# A helical minibinder against a Sporosarcina GNAT family acetyltransferase

This site on a GNAT family acetyltransferase from Sporosarcina mixes acidic side chains with aromatic and aliphatic patches. The chemical problem is to cover the nonpolar surface without leaving nearby carboxylates short of water or a partner. All structures are computed, and each effect described comes from a model's assessment of the predicted interface rather than from measurement.

Target sequence: MEELTVETGYSVGLFKFGMKEEEVEHINKIYIEKYNRYENTFSFEYDEEGRVIYIHLIVYDLKNRFHCNFKGIDVINTKAQKLITHFDAISPYIRNSDASVGCMYEFPKLGITFWRGDVCTEEDLEADWFKELHPEIQEDTKKFLYFETVKFHKDLM

Starting binder: SRQRRRLYKRMRRYVKFAMGRVSDRFRELFERIKEALEDEDTTPEEVEELRDDFKEEAEKSGDKYPIRSFIYRQIGSILRLLLLILA

Predicted complex (target, then binder):
Amino acid sequence: MEELTVETGYSVGLFKFGMKEEEVEHINKIYIEKYNRYENTFSFEYDEEGRVIYIHLIVYDLKNRFHCNFKGIDVINTKAQKLITHFDAISPYIRNSDASVGCMYEFPKLGITFWRGDVCTEEDLEADWFKELHPEIQEDTKKFLYFETVKFHKDLM
Amino acid sequence: SRQRRRLYKRMRRYVKFAMGRVSDRFRELFERIKEALEDEDTTPEEVEELRDDFKEEAEKSGDKYPIRSFIYRQIGSILRLLLLILA
């Protein structure tokens, strides 16, 4: 399994903040060719000067193929509950309604945001409502034990 | 049902996440899907038609936009799960 090492505010794997689109395209081709990927699993947001300020990982396409090492923990192959507990002990996430629901956790001083469109917890797996679901819906629901996207920020707050 | 309500809440979150990243045609499909999730009289045939329409739009968009492609795949999954509930 390959490694995406994150240097906070500087780089995610071979991608660097401040790169222009042409440079990003070059790096993306390296990842596609080296790892024989069929989908673009990295997404980027640019500032007004056309330079990268956000790098998004689409977890589902990277999961079990890459480790993404951020401050010593794999942020794509670790369950959401463990990630949030770990990082909140280092620096607090923003307490808002999205975090209260469990869908989005912003860590401004760490330069990382976690997101998922649905929420599943370890406790949910033992609940009657979960056990009553169609088996395929149970398996789908378990995907939400993990985040769906991880966003890295150039600027720390 | 609880299952339909859960899919509806998930759909709303994907719509919120997608705001500003999708075309007007995609927004129209979102509204039809939300209506189908809320409407207790929705038939499997209506869901299959939505699924076909959505797949066609997703294929036209291709893989150029990873976030858009991700959202399209997740919406497709919601429609598939709705068919399981209606069966």

The binder meets the target mainly through helices 1 and 4. Every change is to the binder, and each mutant is built on and compared with the incumbent, the best design so far.

## Helix 1 and the target's central strands

R2→H + Y14→P is predicted to diminish binding sharply. Both sit in helix 1. R2 leaned on target W129, while Y14 covered target W115 and G117 and hydrogen-bonded to E148. Histidine finds no steady partner, and proline only grazes W115. Proline also lacks the backbone NH a helix needs, making it the likelier culprit.

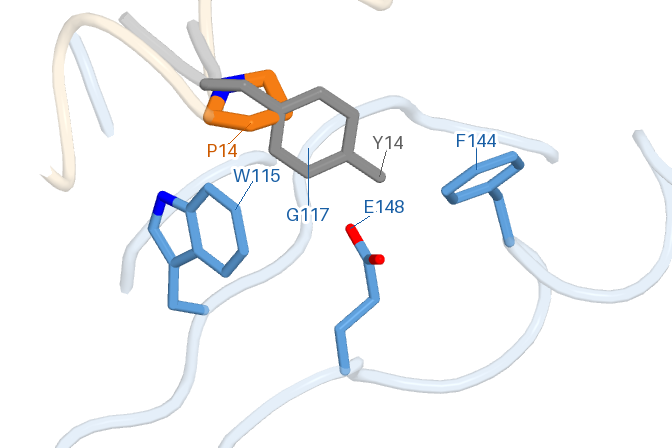
Y14→P near target W115, G117 and E148, with the old side chain gray, the new one orange and target residues blue. Each close-up shows one of several predicted models, with close polar atoms joined by dashes; the text follows the consensus of the predictions, so the two can differ.

R6→Q + Y14→F + R73→Y + L84→S underperforms badly in silico. Glutamine reduces R6's salt bridge with target D118 to a hydrogen bond and abandons target V119 and W129. In helix 4, R73's bridge to target D61 gives way to packing on Y60, and S84 hydrogen-bonds to target E136 where leucine packed. F14 keeps its packing but cannot hydrogen-bond. The lost charge pairs plausibly hurt.

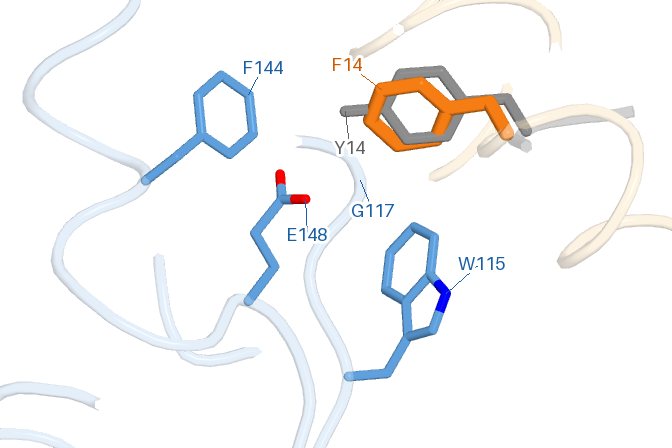
Y14→F beside target W115, G117 and E148.

With S61→N + I67→L, predicted affinity is essentially unchanged. Binder position 61, in helix 3, has no stable target contact either way. In helix 4, leucine retains isoleucine's packing on target S43 and I58 and adds H56, a conservative swap. The incumbent stays.

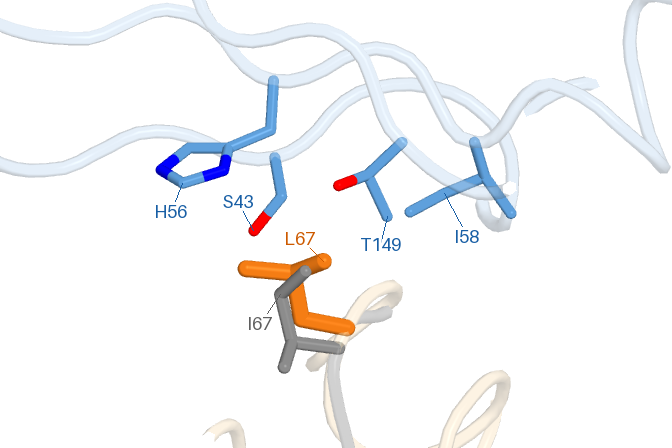
I67→L among target S43, H56 and I58.

The modelled interaction gets much weaker with R10→S + R13→F + D63→Y + I67→Q. Serine is too short to reproduce R10's bridges to target D118 and D140. F13 packs on target V101 and C103 but gives up arginine's bonds to D118 and the G117 backbone. Q67 trades target I58 for polar contacts, and loop position 63 remains marginal. Stripping positive charge from an acidic patch is one likely cause.

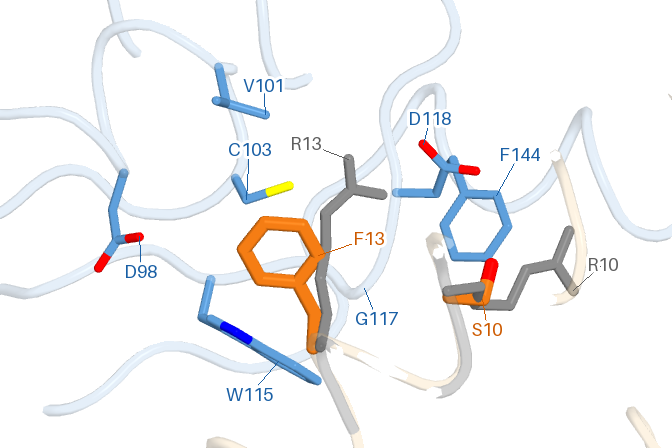
R10→S + R13→F around target V101, C103, G117 and D118.

## Helix 4 and the loop leading into it

Y65→D + I67→L is predicted to boost binding. In the loop, Y65 had no lasting contact, whereas aspartate hydrogen-bonds to target S43. L67 now rests on target H56 instead of S43 and I58, and binder P66 gains target T41. Since I67→L was neutral in its earlier pairing, D65 probably supplies the gain, and its carboxylate may also stabilize the start of helix 4. Both changes enter the incumbent.

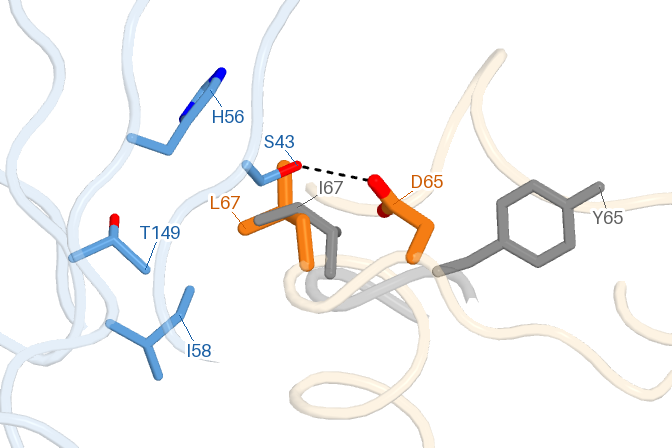
Y65→D + I67→L near target S43, H56 and I58.

Predicted affinity is far lower for R10→K + K16→Y + K64→Q + P66→L. Lysine at 10 bridges target D140 but not D118, and Y16 forfeits the bridge to target D98. Q64 loses a backbone hydrogen bond to target N40. L66 touches only N40, where proline lay along target N40 through S43, and binder D65 loses its hydrogen bond. A disturbed loop-to-helix junction could explain much of this.

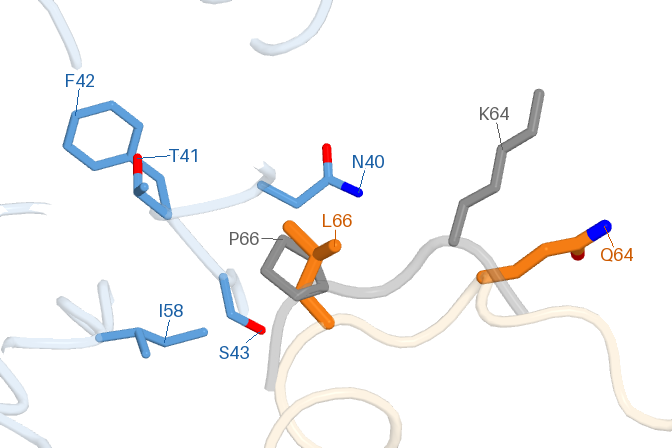
K64→Q + P66→L beside target N40, T41, F42 and S43.

F54→L + S69→L + F70→H + Q74→E outperforms the incumbent in silico and replaces it. H70 leaves phenylalanine's contacts with target W115 and T149, keeps I58, gains Y60 and hydrogen-bonds to E148. E74 exchanges glutamine's bond to E148 for a bridge to target K143, despite lying near E148's like charge. Positions 54 (helix 3) and 69 (helix 4) make no steady target contact, so any effect there is presumably indirect. No single change can be credited.

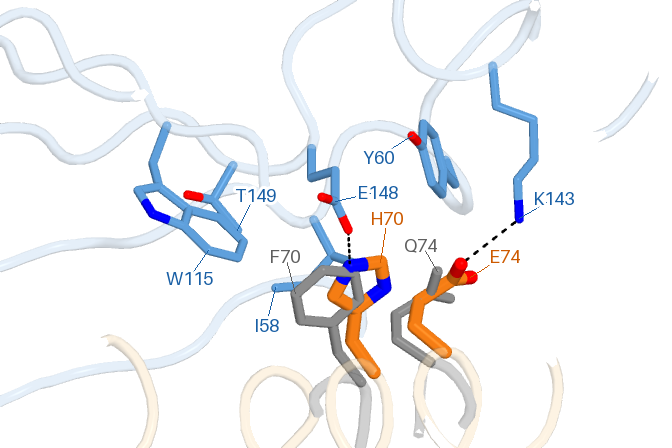
F70→H + Q74→E near target Y60, K143 and E148.

## The acidic patch and the target's helical rim

R2→M + Y14→R + L81→N + L84→Q leaves predicted binding about level, so the incumbent stands. Methionine still covers target W129. R14 keeps target W115 and meets E148 with a salt bridge. Near the end of helix 4, N81 and Q84 hydrogen-bond to target D140 and the H134 backbone, where leucines packed. These polar contacts apparently compensate.

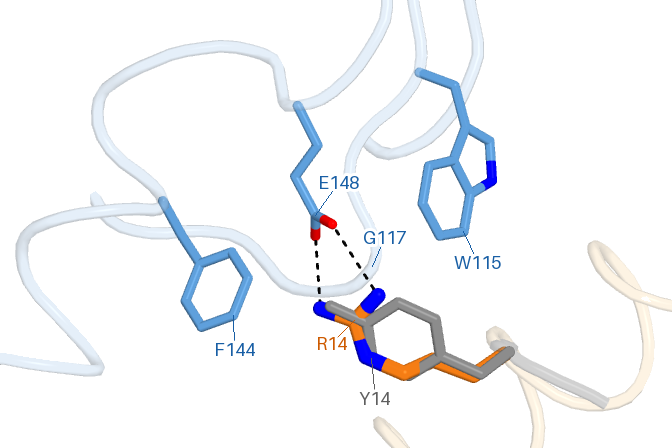
Y14→R beside target W115 and E148.

R2→M + R10→K + K16→R + L84→I performs much like the incumbent in silico. M2 packs on target W129 and L133, R16 preserves the bridge to target D98, and I84 keeps leucine's partners. K10 again loses its bridge to target D118 while holding D140, suggesting that the earlier large drop with lysine came from the accompanying changes.

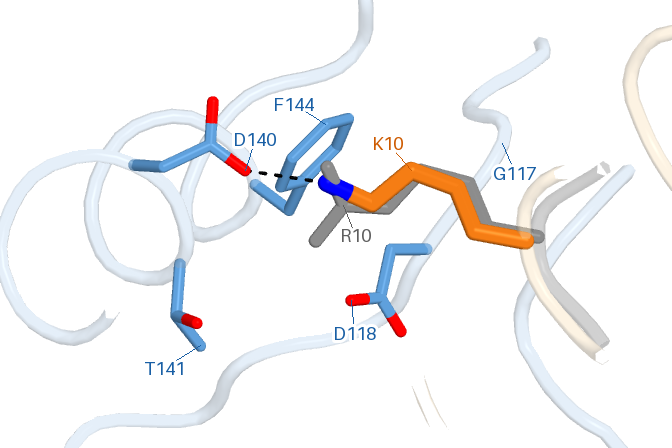
R10→K near target D118, D140 and F144.

The modelled interaction holds steady with Q3→A + F17→M + H70→F + E74→Q. In helix 1, alanine sheds most of Q3's contact with target L133, H134 and I137, while methionine takes over F17's packing on W115. F70 and Q74 recover their former contacts. Because this reversal shows no net cost, H70 and E74 may not account for the earlier gain.

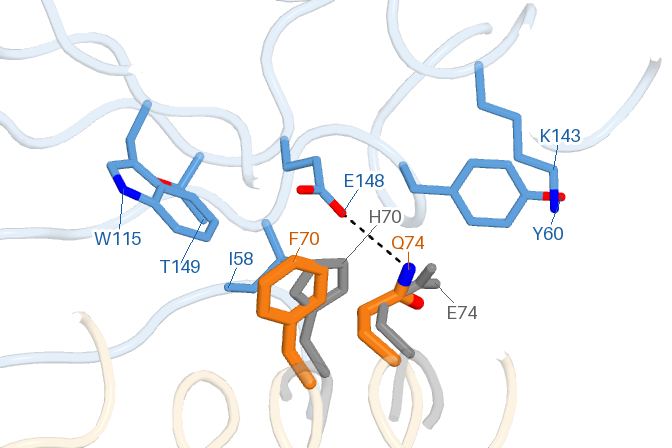
H70→F + E74→Q near target W115, K143 and E148.

Predicted affinity hardly moves with R13→N + R80→L. Asparagine keeps the hydrogen bond to the target G117 backbone but loses C103 and the D118 bridge. L80, in helix 4, drops arginine's bridge to target E136. Both bridges look dispensable, perhaps because binder R6 and R10 still serve the acidic patch.

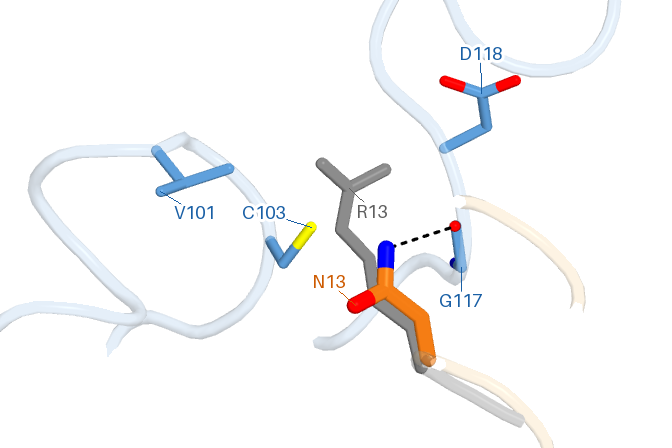
R13→N beside target C103, G117 and D118.

## The aromatic patches and the interface margins

Y14→N + P66→Y has no clear effect on predicted binding. Asparagine only brushes target W115 and loses E148, so the earlier Y14→P result probably reflects helix disruption more than a missing ring. Y66 packs on target E39, N40 and F42 and hydrogen-bonds to the E39 backbone, retaining more of this surface than leucine did.

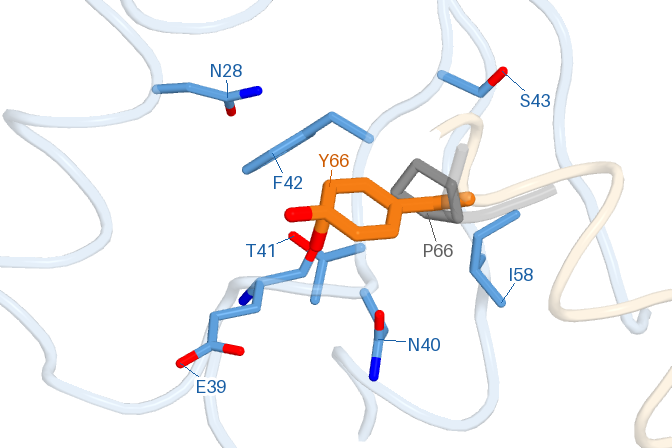
P66→Y along target E39, N40 and F42.

R2→E + R21→F ties with the incumbent in silico. Neither new side chain holds a target contact. Position 2 leaves target W129, and loop position 21 loses both a bridge to target E45 and an unfavorable approach to K151, effects that may cancel.

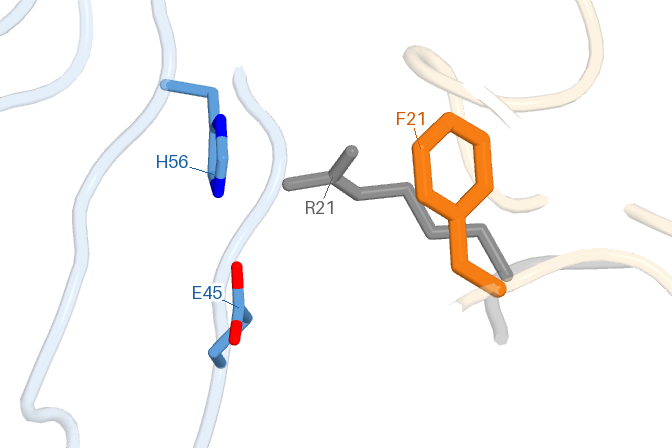
R21→F near target E45 and H56.

With R6→Y + F17→W + L67→F + R73→F, the modelled interaction gets far weaker. Y6 hydrogen-bonds to target D118 and T141 but loses the salt bridge and the V119 backbone bond. F73 abandons target D61. W17 adds target M104, and F67 shifts from target H56 toward T149. As before, a large drop accompanies the joint loss of R6 and R73, though the bulkier rings may contribute.

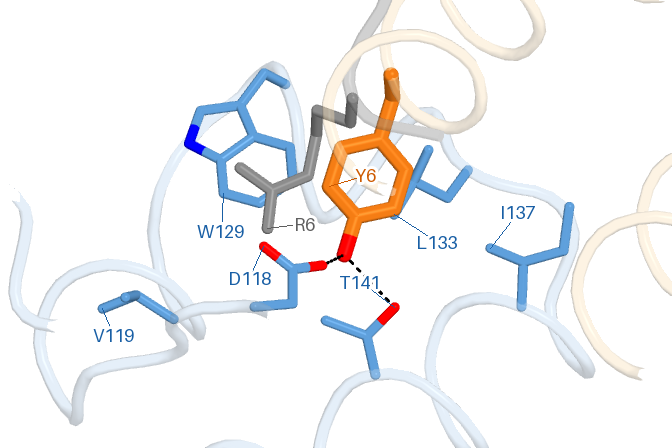
R6→Y among target D118, V119, W129 and T141.

Predicted affinity stays comparable for R2→Y + Y14→F + R21→L + L81→I. Y2 covers target W129, I81 packs on target I137 and D140, and L21 leaves target E45. F14 keeps its packing without the hydrogen bond to target E148, so it is unlikely to have driven the drop when it last appeared.

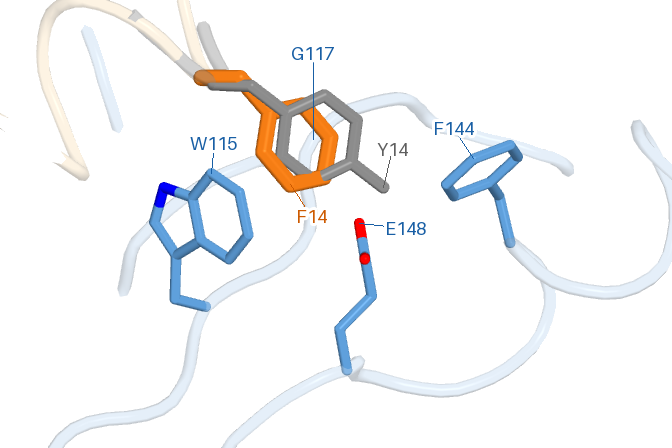
Y14→F against target W115, G117 and E148.

H70→F + E74→R makes no appreciable difference in silico. Phenylalanine regains target W115 and T149. Arginine bridges target D140 and E148 but approaches K143, mirroring glutamate's compromise. This mixed-charge neighborhood seems to accept either sign.

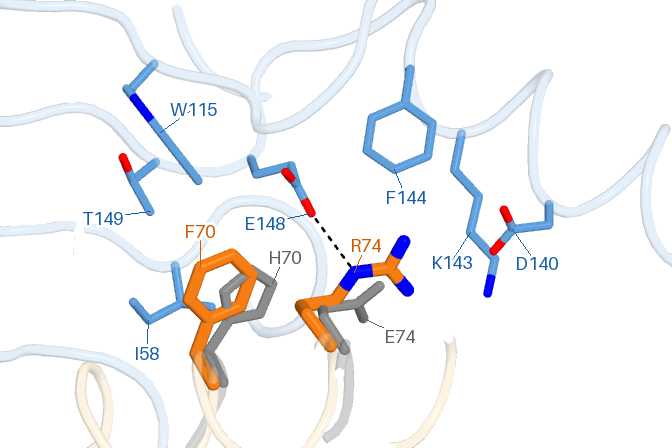
H70→F + E74→R near target W115, D140, K143 and E148.

## What this target wants from a binder

The best design carries F54→L + Y65→D + I67→L + S69→L + F70→H + Q74→E. Its interface is confidently modelled, and it is predicted to bind far better than the start.

Final binder: SRQRRRLYKRMRRYVKFAMGRVSDRFRELFERIKEALEDEDTTPEEVEELRDDLKEEAEKSGDKDPLRLHIYREIGSILRLLLLILA

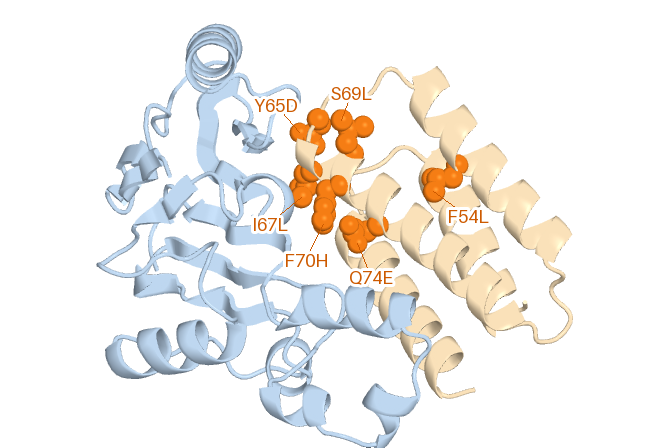
The final complex, with the target pale blue, the binder pale orange and side chains that differ from the start as orange spheres.

The predictions favor positive charge facing the target's acidic side chains: binder R6 at D118, arginine or lysine at 10 reaching D140, and R73 at D61. R6 and R73 are only ever replaced together, so their separate worth is unresolved.

At the start of helix 4, they favor D65 bonding to target S43, proline or tyrosine at 66 along target N40 and F42, and an aliphatic side chain at 67. Histidine or phenylalanine at 70 covers target I58, and phenylalanine or methionine at 17 covers target W115. Keep L54 and L69, whose contribution the contacts do not explain. Binder positions 2, 14, 21, 74, 80, 81 and 84 tolerate varied chemistry.

The predictions argue against proline within helix 1, removing several charges from the acid-facing positions at once, and altering binder K64 and P66 together. Each warning rests on mutants that also carry other changes.